Covering a protein surface is awkward when greasy and charged side chains sit side by side: a binder has to bury the former without stranding the latter away from water. That was the problem posed by this site on MoaE, a molybdenum cofactor biosynthesis protein from Oligoflexus, and the binder was a nanobody. All structures and binding outcomes here came from computer prediction, with nothing measured.

Target sequence: MSDTIQVRITDKPIDTAALLRGHGASHHGAQVSFFGVVRDINLGRTVTGIEYDAFVPLAEQTFREFCTEAQATWGQDMHVTIVHRTGSLGIGDISVALLVSTRHRAEAYEISRYIIEELKHRSPIWKKEHYSDGSSDWVQGHALCQHDHRHITGWREAQSGHTLEQGHAHHHPPQGTGESV

Starting nanobody: QVQLVESGGGPVEAGGSLRLSCAASGRLSGLFGLAWFRQAPGKEREFLSVLSLPPARVSIADSVKGRFTMSRDPAKITVYLQMNGLKPEDTAVYYCAALKKDSDGDEIDPDDVDDWGQGTQVTVSS

Numbering runs sequentially along each chain, with no antibody scheme applied. In the starting model, the binder's CDR1 loop lay against helical target residues, including Leu58, Glu65 and Arg122, while CDR2 met target Phe55 and Trp126. Binder framework residues Arg72 and Ile77 added packing. Each variant was made from the best design so far, called the parent sequence.

## Positions 27, 32, 54 and 57

Histidine in place of Arg27, aspartate in place of Phe32, lysine in place of Pro54 and leucine in place of Arg57 likely made the nanobody a looser binder than the parent sequence. Arg27 had formed a salt bridge with target Glu69, and Pro54 had rested on target Trp126; the other two lacked steady contacts. Mostly neutral histidine would replace that bridge poorly, but the variant had no reliable pose, so the cause stayed open.

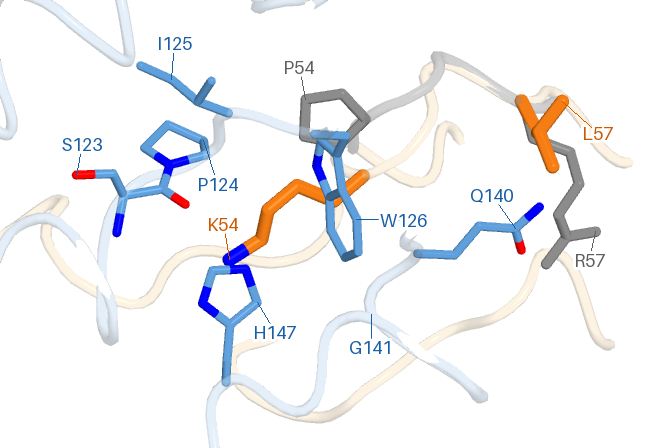
Lys54 and Leu57 laid onto the parent's pose near target Pro124, Trp126 and Gln140, with old side chains gray, new ones orange and target residues blue. These views use one predicted model apiece and draw its polar contacts as dashes; only those that persist from model to model count as bonds in the text.

## Positions 30, 31, 53 and 57

Serine in place of Gly30, glutamine in place of Leu31, threonine in place of Leu53 and isoleucine in place of Arg57 underperformed the parent sequence in prediction. The two leucines had covered target Leu58 and Phe55, respectively. Polar replacements would suit those greasy partners less well, though with no settled pose and several changes at once, that is only an inference.

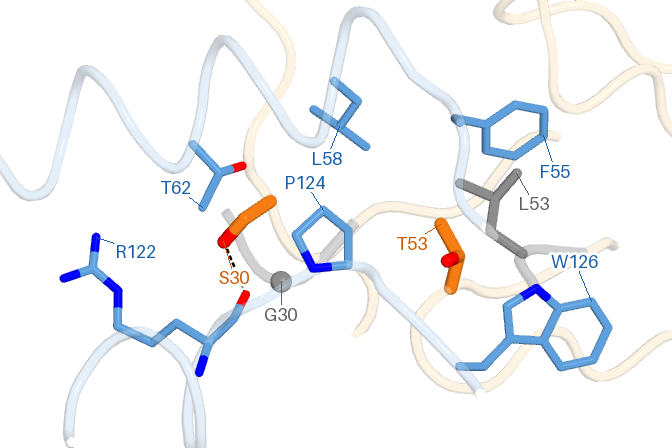
Ser30 and Thr53 with target Phe55, Leu58, Arg122 and Trp126.

## Position 54

Once serine was introduced in place of Pro54 in CDR2, the predicted interaction strengthened. Proline had packed on target Trp126 and hydrogen-bonded to it through the backbone; serine bonded to target Gln140 instead. The binder shifted, bringing its Ala56 onto Trp126 and its Ser29 to target Phe66 and Glu69, while Arg27 lost its salt bridge. Removing proline's ring may have let both loops settle better. This variant became the parent sequence.

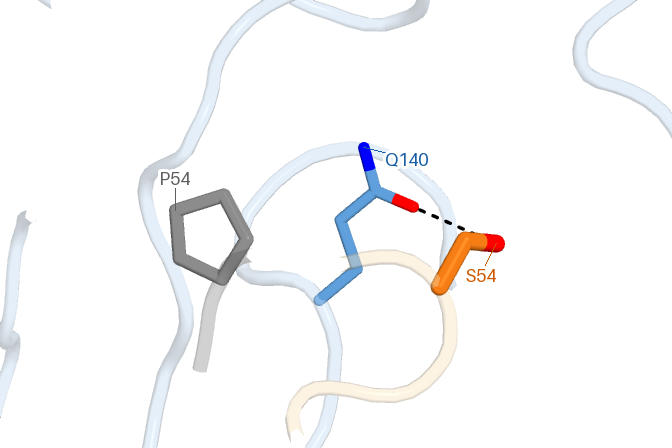
Ser54 and target Gln140, with the old binder laid onto the new pose.

## Positions 29, 30 and 100

The computed outcome for arginine in place of Ser29, leucine in place of Gly30 and asparagine in place of Lys100 was a large loss. Ser29 had nestled against target Glu65 and Phe66, with Gly30 just grazing target Arg122; Lys100 in CDR3 had no steady partner. No dependable pose emerged, perhaps because two bulky side chains crowded a close approach.

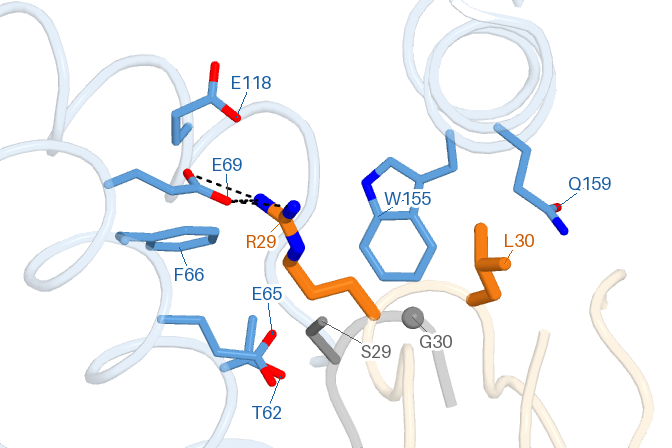
Arg29 and Leu30 among target Thr62, Glu65, Phe66 and Glu69.

## Position 26

Methionine in place of Gly26 was a major setback for predicted binding. The glycine's backbone had hydrogen-bonded to target Gln61, and the variant could not be placed with confidence. Glycine permits backbone angles that other residues resist, so CDR1 may have needed it for its shape.

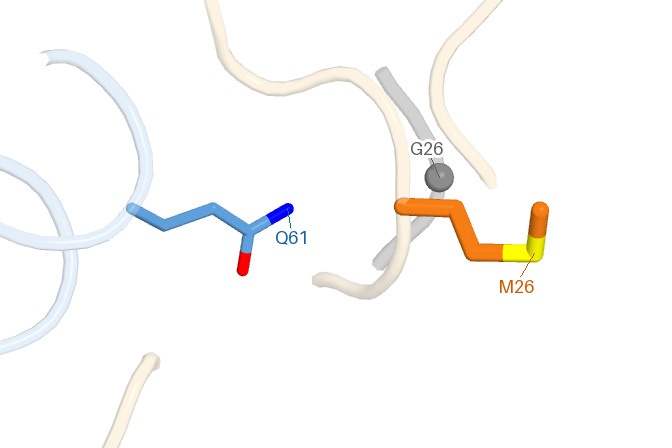
Met26 laid onto the parent's pose beside target Gln61.

## Positions 29, 31, 53 and 54

Tyrosine in place of Ser29, phenylalanine in place of Leu31, isoleucine in place of Leu53 and threonine in place of Ser54 produced much weaker modelled binding. All four had touched the target: Ser29 around Glu65, Leu31 at Leu58, Leu53 now at Pro124 and Trp126, and Ser54 at Gln140. Aromatic rings might have overfilled the CDR1 contact, but no clear pose remained to separate the effects.

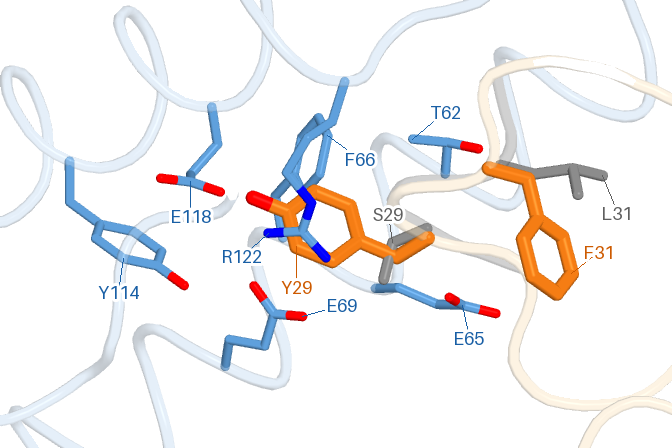
Tyr29 and Phe31 laid onto the parent's pose near target Glu65, Phe66 and Arg122.

## Position 30

Arginine in place of Gly30 likely made the nanobody a far looser binder. Glycine had only brushed target Arg122, and the variant found no convincing pose. A long, positive side chain beside another arginine could have been costly in both space and charge.

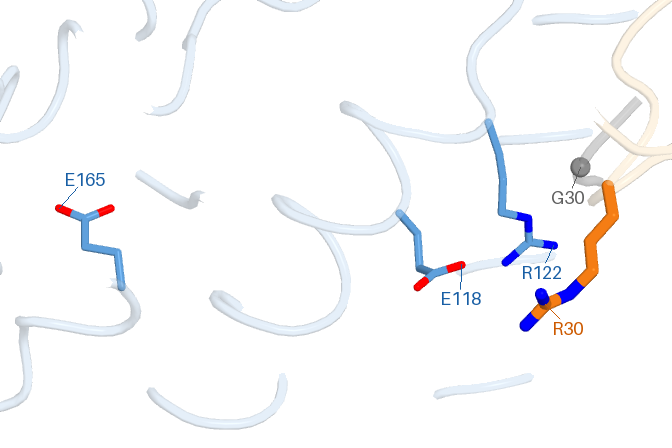
Arg30 with target Glu118, Arg122 and Glu165.

## Positions 27, 32, 54 and 102

Histidines in place of Arg27 and Phe32, threonine in place of Ser54 and glutamate in place of Asp102 fell far short of the parent sequence in prediction. Arg27 and Phe32 had lightly touched target Glu65 and His121, respectively, and Asp102 had no steady contact. Threonine's extra methyl might have disturbed the bond to target Gln140, but without a trustworthy pose, the contacts did not explain the loss.

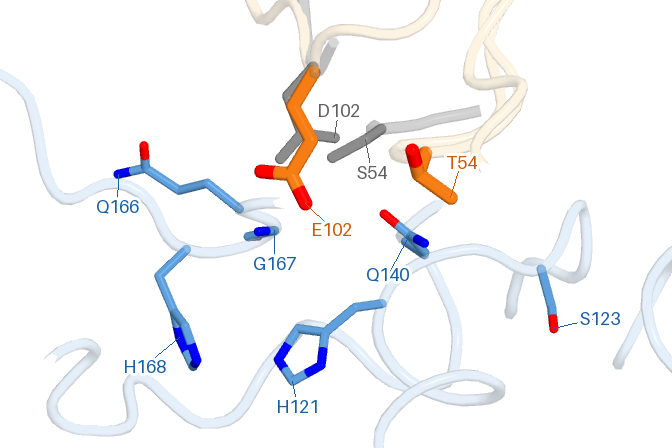
Thr54 and Glu102 laid onto the parent's pose near target His121, Ser123 and Gln140.

## Position 26 again

With lysine in place of Gly26, the modelled interaction weakened sharply. Again there was no reliable pose in which to find the backbone bond to target Gln61. Charged lysine and greasy methionine had fared alike, suggesting that the trouble lay in giving up glycine.

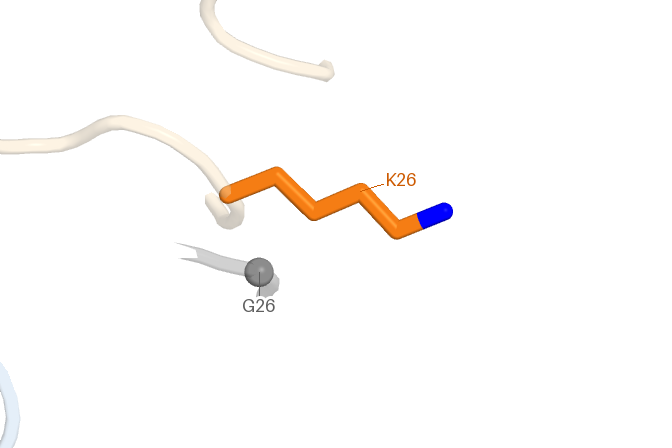
Lys26, with no target residue close enough to be drawn.

## Position 29

The predicted outcome for alanine in place of Ser29 was a gain. Serine's hydrogen bonds to target Glu65, Glu69 and Arg122 disappeared, but alanine kept the backbone bond to Glu65 and the packing on Glu65 and Phe66. As the pose shifted, binder Gly30 formed a backbone-to-backbone hydrogen bond with Arg122, and binder Pro55 packed on target Trp126.

A buried hydroxyl must give up its bonds to water, so a plain methyl may have fitted this spot at lower cost. The variant became the parent sequence.

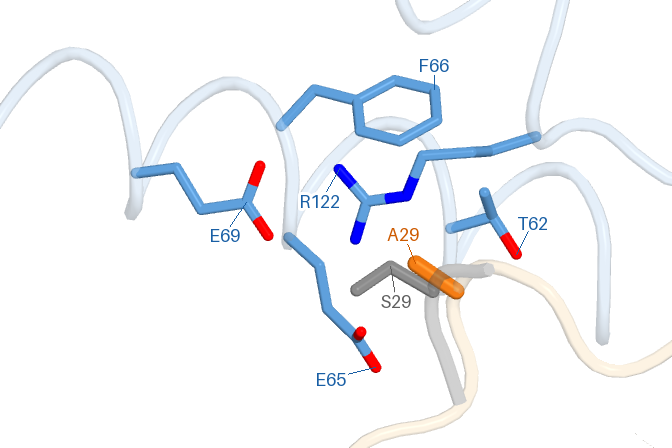
Ala29 with target Thr62, Glu65, Phe66, Glu69 and Arg122.

## Position 30 again

Asparagine in place of Gly30 was a severe setback for computed binding. The parent's backbone bond to target Arg122 gave way to an uncertain pose. Asparagine is neutral, so charge alone could not explain this position's sensitivity; limited room or a need for glycine's flexibility seemed likelier.

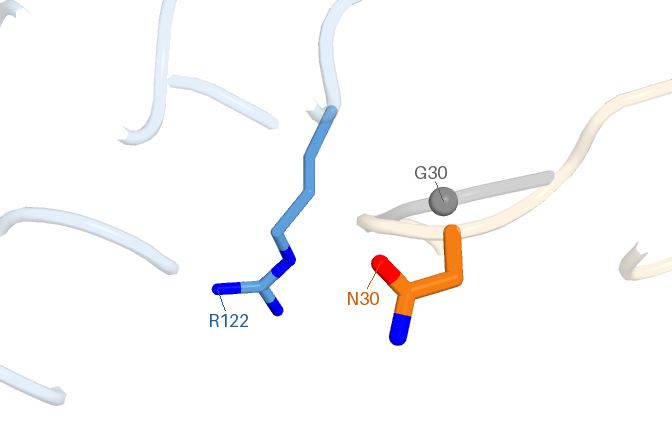
Asn30 laid onto the parent's pose beside target Arg122.

## Positions 54, 56, 101 and 102

Proline in place of Ser54, glutamine in place of Ala56, arginine in place of Lys101 and leucine in place of Asp102 produced far weaker predicted binding. Ser54 had by then been only skimming target Gln140, Ala56 had packed on target Trp126, and the CDR3 pair had no steady contacts. Restoring proline reversed an earlier gain and may have contributed, though no firm pose showed how.

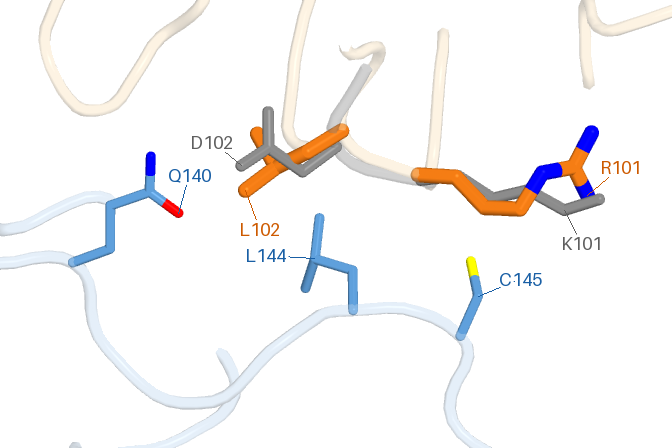
Leu102 and Arg101 laid onto the parent's pose near target Gln140, Leu144 and Cys145.

## Another side chain at position 30

Lysine in place of Gly30 likely made the nanobody a looser binder. The backbone bond to target Arg122 vanished, leaving lysine close to that residue's like charge. In the shifted pose, binder Leu31 left target Leu58 and binder Pro55 moved from target Trp126 to Gln140. New contacts from binder Gly26 and Leu53 apparently did not compensate.

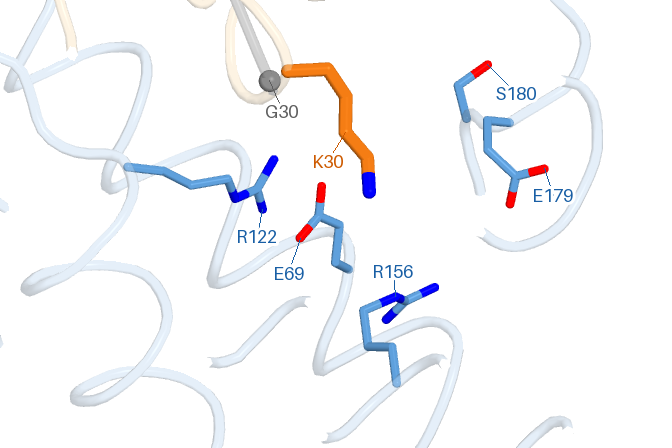
Lys30 near target Glu69 and Arg122, with the old binder laid onto the new pose.

## Positions 52, 56 and 102

Arginine in place of Ser52, proline in place of Ala56 and leucine in place of Asp102 outperformed the parent sequence in prediction. Pro56 packed on target Trp126 as alanine had, while positions 52 and 102 still lacked steady contacts. The pose moved: binder Ser54 settled on target Pro124 and Trp126, and Gly26 regained its bond to target Gln61. Framework Arg72 lost a salt bridge with target Asp53, and Ile77 left Gln61.

Proline may have stiffened CDR2 usefully, but no substitution was tested alone. All three were carried forward.

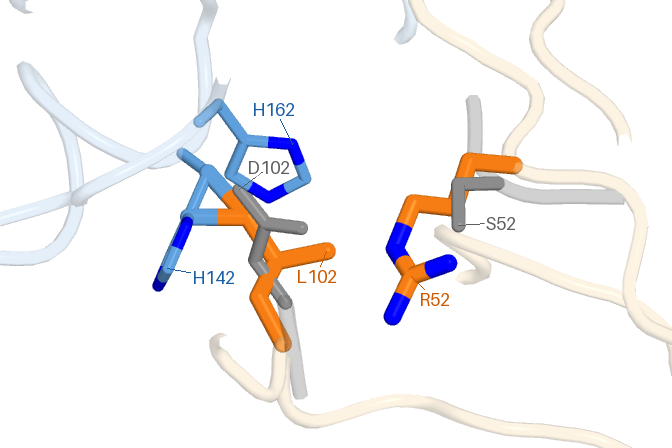
Leu102 and Arg52 with target His142 and His162, the old binder laid onto the new pose.

## Positions 28, 52 and 57

Once proline was introduced in place of Leu28, tyrosine in place of Arg52 and asparagine in place of Arg57, the computed interaction weakened greatly. Pro28 still packed on target Leu58 and Gln61 but lost the backbone bond to target Glu65, consistent with proline having no amide hydrogen to donate. Despite some new contacts in the shifted pose, binder Ala29 left target Phe66 and Gly30 lost its bond to target Arg122. Positions 52 and 57 had no steady contacts before or after, making proline the leading suspect.

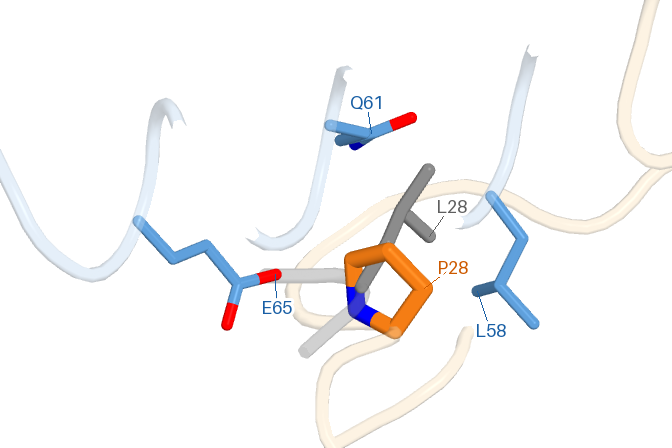
Pro28 with target Leu58, Gln61 and Glu65.

## Positions 53, 58, 108 and 111

The modelled outcome for phenylalanine in place of Leu53, threonine in place of Val58, valine in place of Ile108 and serine in place of Asp111 was a gain. Leu53 had packed on target Phe55, whereas the broader ring reached target Leu58 too. The other three made no steady contacts, and binder Gly26 lost its bond to target Gln61. Fuller coverage of the greasy patch was a plausible cause, though not an isolated one. All four were kept.

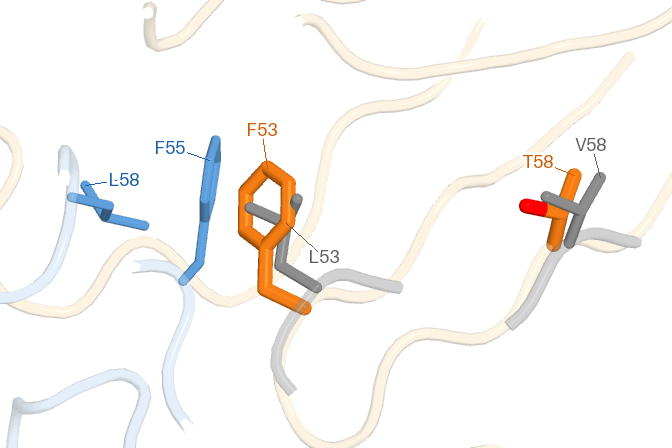
Phe53 and Thr58 of the binder, with target Phe55 and Leu58.

## What this target asks of a binder

That last variant was the best overall, with a confidently modelled interface and far better predicted binding than the start. It carried Ala29, Arg52, Phe53, Ser54, Pro56, Thr58, Leu102, Val108 and Ser111.

Final nanobody: QVQLVESGGGPVEAGGSLRLSCAASGRLAGLFGLAWFRQAPGKEREFLSVLRFSPPRTSIADSVKGRFTMSRDPAKITVYLQMNGLKPEDTAVYYCAALKKLSDGDEVDPSDVDDWGQGTQVTVSS

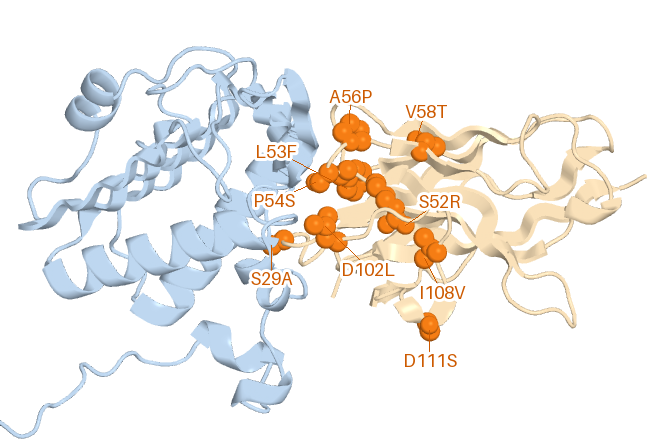
The final complex, with the target pale blue, the binder pale orange and side chains that differ from the start as orange spheres.

The predictions favored a CDR1 that approached closely and bonded through its backbone: Leu28 and Ala29 to target Glu65, and Gly30 to target Arg122. That meant a small side chain at 29, with alanine preferred to serine, and glycine at 30. Glycine was also preferred at 26, even though its own contact came and went.

Around those bonds, the models favored hydrophobic cover. Binder Leu28, Leu31, Phe53 and Ile77 gathered on target Leu58, Phe53 and Arg72 lay on target Phe55, and Pro55 and Pro56 rested on target Trp126. Binder Phe32 packed on target Arg122 and Leu102 on target Gln140. Serine was preferred to proline at binder position 54.

The predictions argued most clearly against replacing either glycine. With less certainty, since these substitutions came in groups, they also disfavored proline at 28, bulk at 29, and polar residues at 31 and 53.